Student: The target is a DUF2790 domain-containing protein from Pseudomonas: MKHIKLAMIIAAAMAMPFAMASDLTDKESDRVLHKNQALVQKYAEDHGKPAPQVIKYKYGMEMDIFKVVSVSRPADVCRVVPARITYEDSQGSLNTIEYLVMGTGCRSDG

The starting nanobody, numbered sequentially, is: QVQLQESGGGLVQPGGSLRLSCAASGTISGSLLMGWYRQAPGKERELVASILLDGGKNYAESVEGRFTISRDNVKNTLYLQMNSLKPEDTAMYYCRDYTSDSWGQGTQVTVSS

Tutor: All structures here are computed rather than measured, as is every verdict on whether a change helps, harms or preserves binding.

Student: The binder's Gly30 grazes target Val101, while its Asp54 rests on target Tyr59 and hydrogen-bonds to the Gly60 backbone. Would you expect G30L with D54K to loosen the hold?

Tutor: Yes, the predicted hold loosens, and no reliable pose emerges. Lysine reverses the charge and may forfeit that bond, but leucine's bulk could also be responsible.

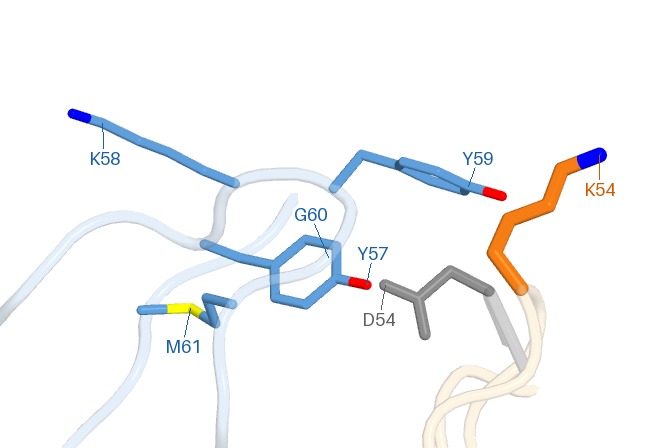
D54K overlaid on the earlier pose near target Tyr59 and Gly60, with the old side chain gray, the new one orange and target residues blue. Only one of the repeated predictions is pictured each time, with dashes for its possible hydrogen bonds; the text follows the consensus of the predictions, so the two can differ.

Student: Binder Asn58 lies against target Ile65 and hydrogen-bonds to the backbone of Met63 and Ile65. Might the N58L variant be expected to bind more poorly?

Tutor: Yes, poorer binding is expected, with an uncertain placement. Leucine is similar in size but has no amide, suggesting that those hydrogen bonds matter.

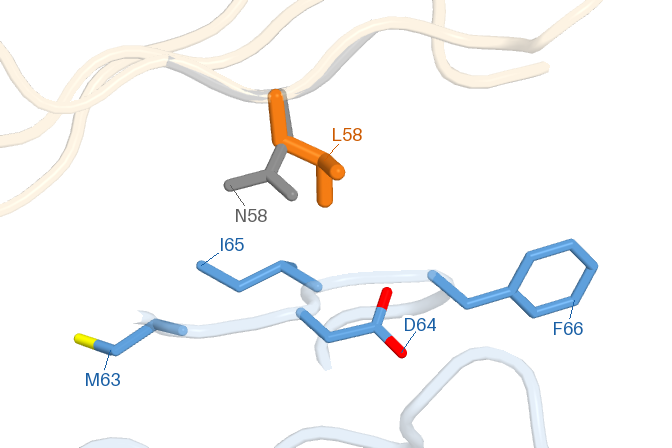
N58L overlaid on the earlier pose beside target Met63 and Ile65.

Student: D54Q with N58M replaces both those binder links to the target backbone. Is this variant predicted to bind more tightly than the baseline?

Tutor: No, predicted binding is weaker, without a dependable pose. Glutamine may be too long, and methionine cannot reproduce the amide's bonds; either could explain it.

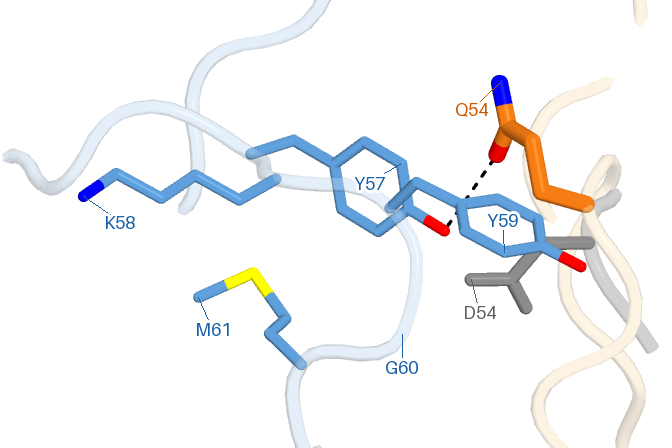
D54Q near target Tyr59 and Gly60.

Student: Binder Leu32 contacts target Tyr57 and Tyr99, binder Tyr98 meets Val68 and Val71, and binder Ser100 brushes Arg73. Would you expect L32I, Y98H and S100T together to loosen the hold?

Tutor: No, the predicted hold is far tighter, making this the baseline. Ile32 touches target Val71, Pro74, Ile85, Tyr99 and Val101. His98 keeps both valines, and Thr100's backbone hydrogen-bonds to Arg73. Binder Leu33 gains Val68 and Val71, though Asp54 loses its Gly60 bond. Better nonpolar packing may be the reason, but no single change can take the credit.

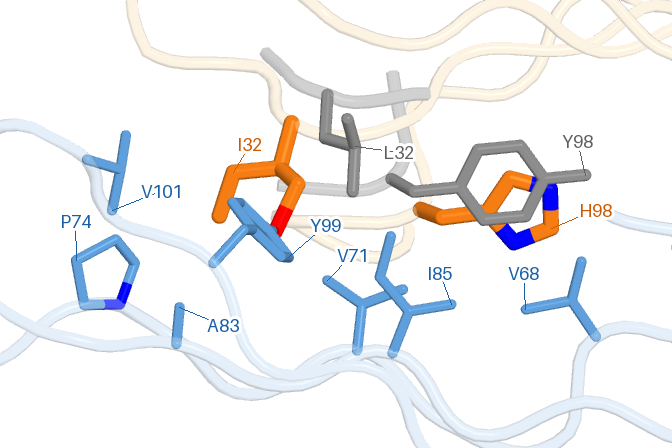
L32I and Y98H among target Val68, Val71, Pro74, Ile85 and Tyr99.

Student: Binder Leu33 now sits on those valines, Ser50 skims target Ile65, and Asp54 contacts target Tyr57 and Tyr59, hydrogen-bonding to the former. Might L33E, S50N and D54Y be expected to weaken binding?

Tutor: Yes, much poorer binding is expected, with no trustworthy pose. Burying glutamate against valines is probably costly, although the other changes may contribute.

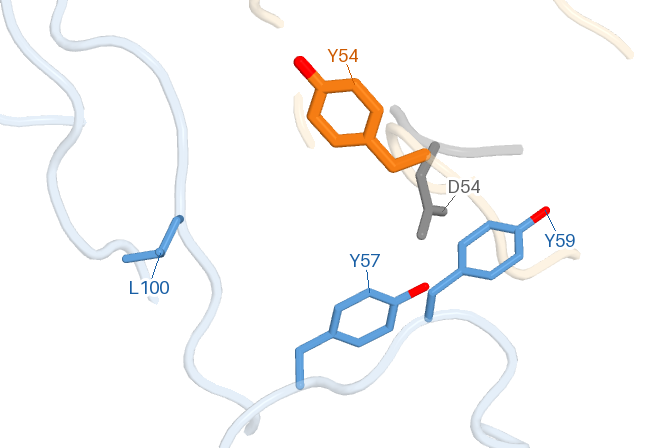
D54Y overlaid on the earlier pose near target Tyr57 and Tyr59.

Student: Binder Asn58 retains its backbone bonds, and Thr99 lightly touches target Val71, Arg73 and Pro74. Does N58Y with T99W bind more tightly in the predictions?

Tutor: No, it comes out far weaker and cannot be placed reliably. Two large rings may crowd the interface, and the asparagine's amide is gone again.

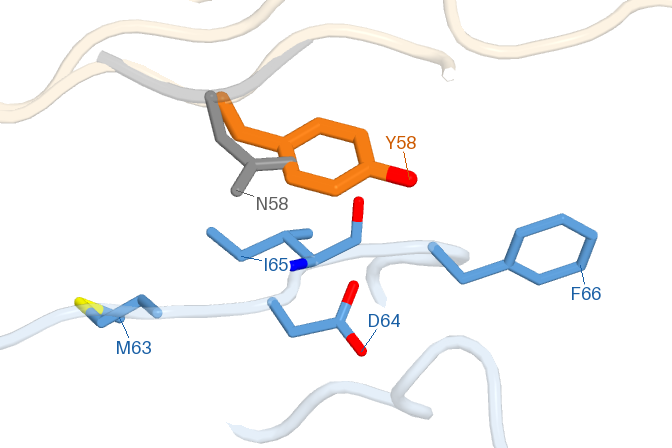
N58Y overlaid on the earlier pose beside target Met63 and Ile65.

Student: Binder Leu53 hardly reaches target Val101. Would you expect L53I to loosen the hold?

Tutor: No, the predicted hold is about the same, so the baseline stays. The pose shifts: Ile53 meets target Tyr57 and Asp54 regains its Gly60 bond, while Ile32 leaves Val71, Ile85 and Val101. Gains and losses seem to cancel.

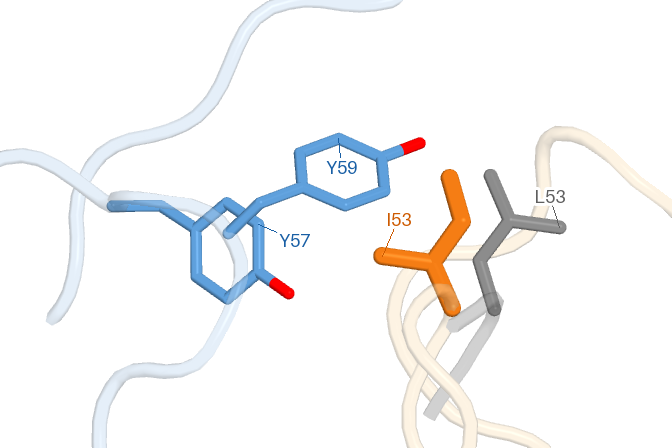
L53I near target Tyr57 and Tyr59, with the old binder overlaid on the new pose.

Student: Binder Asp54 bonds to target Tyr57, and Asn58 to the Met63 and Ile65 backbone. Might D54S with N58Y be expected to bind more poorly?

Tutor: Yes, far poorer binding is expected, and the pose is unresolved. Serine may be too short and tyrosine too bulky to preserve those bonds.

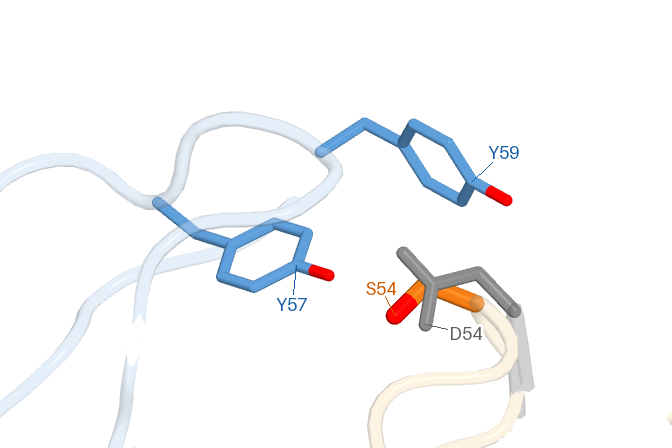
D54S overlaid on the earlier pose near target Tyr57 and Tyr59.

Student: Binder Leu53 still grazes target Val101, and Thr100's backbone bonds to target Arg73. Is L53I with T100Y predicted to bind more tightly?

Tutor: Yes, predicted binding is tighter, and this becomes the baseline. The pose shifts, with Ile53 on target Tyr57 and the Gly60 bond restored. Binder Tyr100 lies against target Pro74 and Thr104 and hydrogen-bonds to Met102's backbone. Since L53I alone made little difference, the tyrosine's reach into these loops probably supplies the gain.

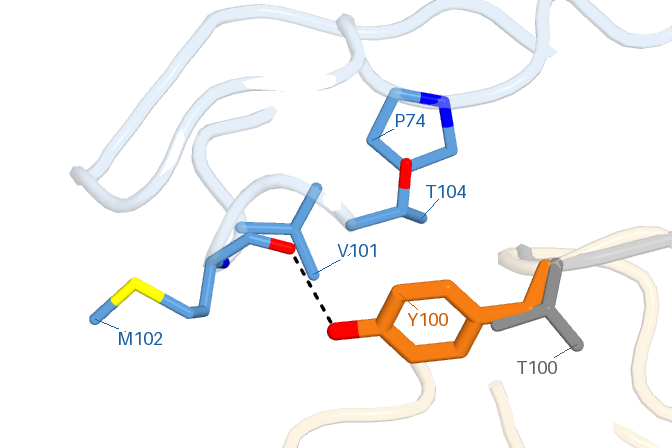
T100Y by target Pro74, Met102 and Thr104, with the old binder overlaid on the new pose.

Student: I53L and Y100F alter those new contacts, while R96Y replaces a binder arginine that skims target Val68 and Val71. Would you expect the trio to loosen the hold?

Tutor: Yes, the predicted hold is much looser, with no convincing pose. Phenylalanine lacks tyrosine's hydroxyl, and a ring at 96 may fit badly, but the effects cannot be separated.

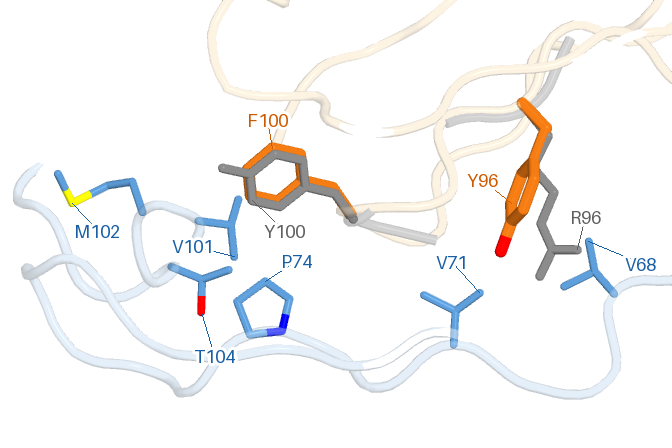
Y100F and R96Y with target Val68, Val71, Pro74 and Met102.

Student: Binder Ile32 now rests on target Tyr57 and Tyr99. Might the reversal I32L be expected to bind more poorly?

Tutor: No, it should bind better, and it becomes the baseline. Leu32 keeps both tyrosines and adds target Ile85. Leucine branches farther from the backbone, which apparently suits this hydrophobic patch in the current pose.

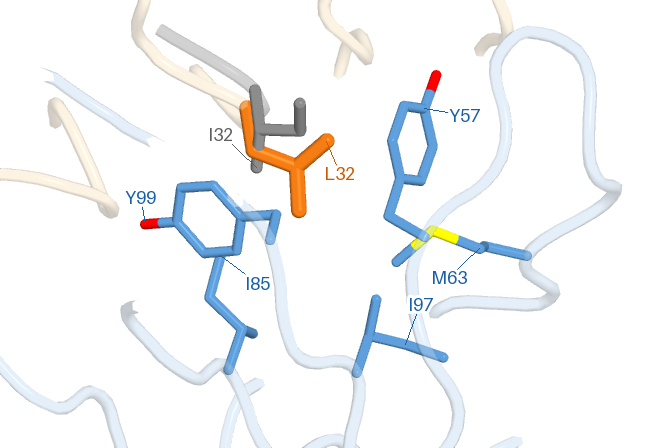
I32L among target Tyr57, Ile85 and Tyr99.

Student: Besides Leu32 on that patch, the binder has Leu33 on target Ile65 and Ile85, and Tyr100 by Pro74, Met102 and Thr104. Do L32W, L33R and Y100F tighten predicted binding?

Tutor: No, it is far weaker, and the placement is doubtful. Tryptophan may overfill the patch, and arginine brings charge to greasy isoleucines, though neither is tested alone.

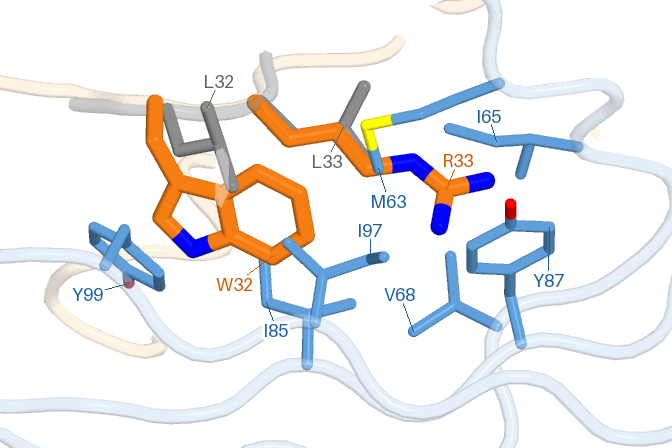
L32W and L33R overlaid on the earlier pose near target Ile65, Ile85 and Tyr99.

Student: Binder Ser50 only brushes target Ile65. Would you expect S50G to loosen the hold?

Tutor: No, the predicted hold is essentially unchanged, and the baseline stands. Gly50 makes no lasting contact, while binder His98 picks up target Ile85 and Thr99 picks up Pro74. The serine seems to contribute little.

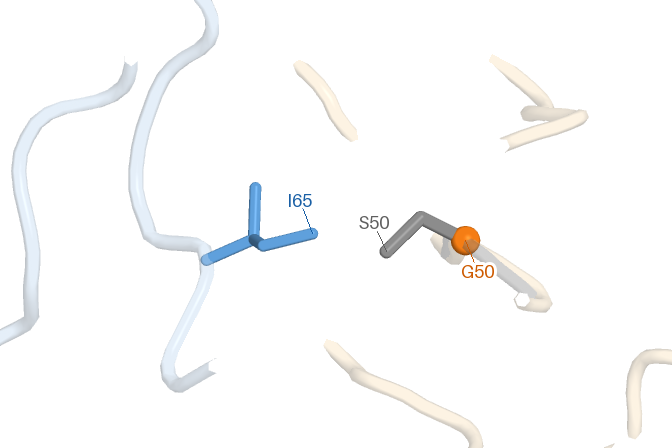
S50G beside target Ile65.

Student: Binder Leu32 and Leu33 together cover target Tyr57, Ile65, Ile85 and Tyr99. Might L32Y with L33T be expected to bind more poorly?

Tutor: Yes, much poorer binding is expected, without a credible pose. Tyrosine may be too large, or threonine too small and polar, for this surface.

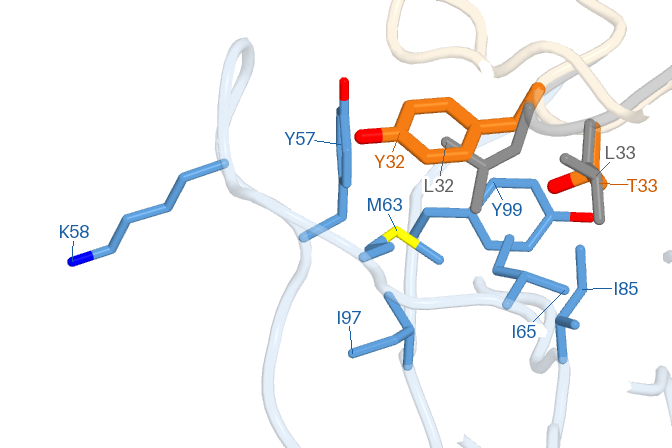
L32Y and L33T overlaid on the earlier pose near target Tyr57, Ile65, Ile85 and Tyr99.

Student: Binder Leu52 leans on target Met63. Is the L52I variant predicted to bind more tightly?

Tutor: No, predicted binding is about level, so it is not kept. Ile52 still meets Met63, which seems to accept either shape. Binder Asn58 gains contact with target Asp64, while binder Asp101 loses its salt bridge to Arg73.

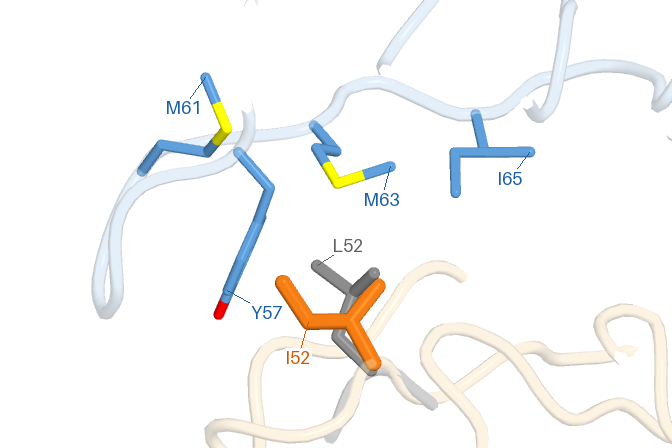
L52I near target Met63.

Student: Binder Tyr100 contacts target Pro74 and Thr104 and bonds to Met102's backbone. Would you expect Y100W to loosen the hold?

Tutor: No, the predicted hold is similar, and tyrosine stays. Trp100 keeps Pro74 and Thr104, trading the Met102 bond for one from its own backbone to Arg73. Ring packing may matter more than that particular bond.

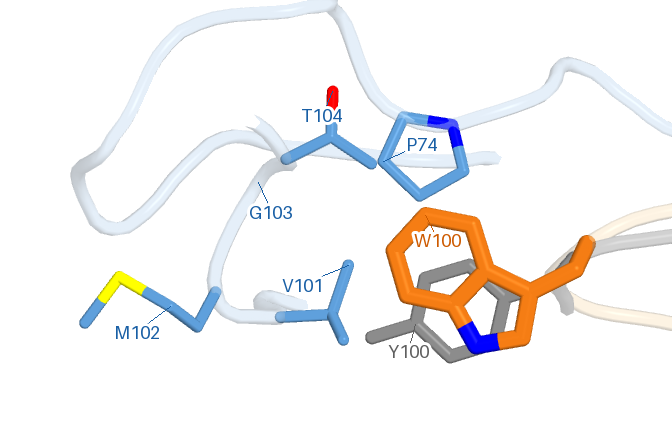
Y100W near target Pro74, Met102 and Thr104.

Student: Which design is best overall?

Tutor: The I32L variant, which differs from the start by L53I, Y98H and S100Y. It has a confidently modelled interface and far better predicted binding: QVQLQESGGGLVQPGGSLRLSCAASGTISGSLLMGWYRQAPGKERELVASILIDGGKNYAESVEGRFTISRDNVKNTLYLQMNSLKPEDTAMYYCRDHTYDSWGQGTQVTVSS

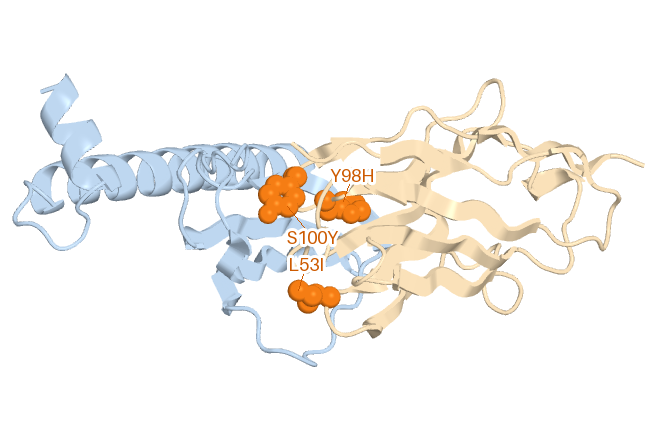
The final complex, with the target pale blue, the binder pale orange and side chains differing from the start as orange spheres.

Student: What does this target want from a binder?

Tutor: The predictions favor leucines at binder positions 32 and 33, covering target Tyr57, Ile65, Ile85 and Tyr99, with leucine or isoleucine at 52 against Met63. They favor short polar partners for the target's backbone: Asp54 for Gly60 and, more firmly established, Asn58 for Met63 and Ile65.

In the binder's CDR3, they favor tyrosine or tryptophan at 100 against target Pro74 and Thr104. Alongside it, His98 covers target Val68 and Val71, Thr99 bonds to target Tyr99, and Asp101 pairs with Arg73, though none of these three is tested alone.

They discourage replacing Asn58 and, on the evidence of combined changes only, replacing Asp54, putting charge at 33, or adding large rings at 32, 96 or 99.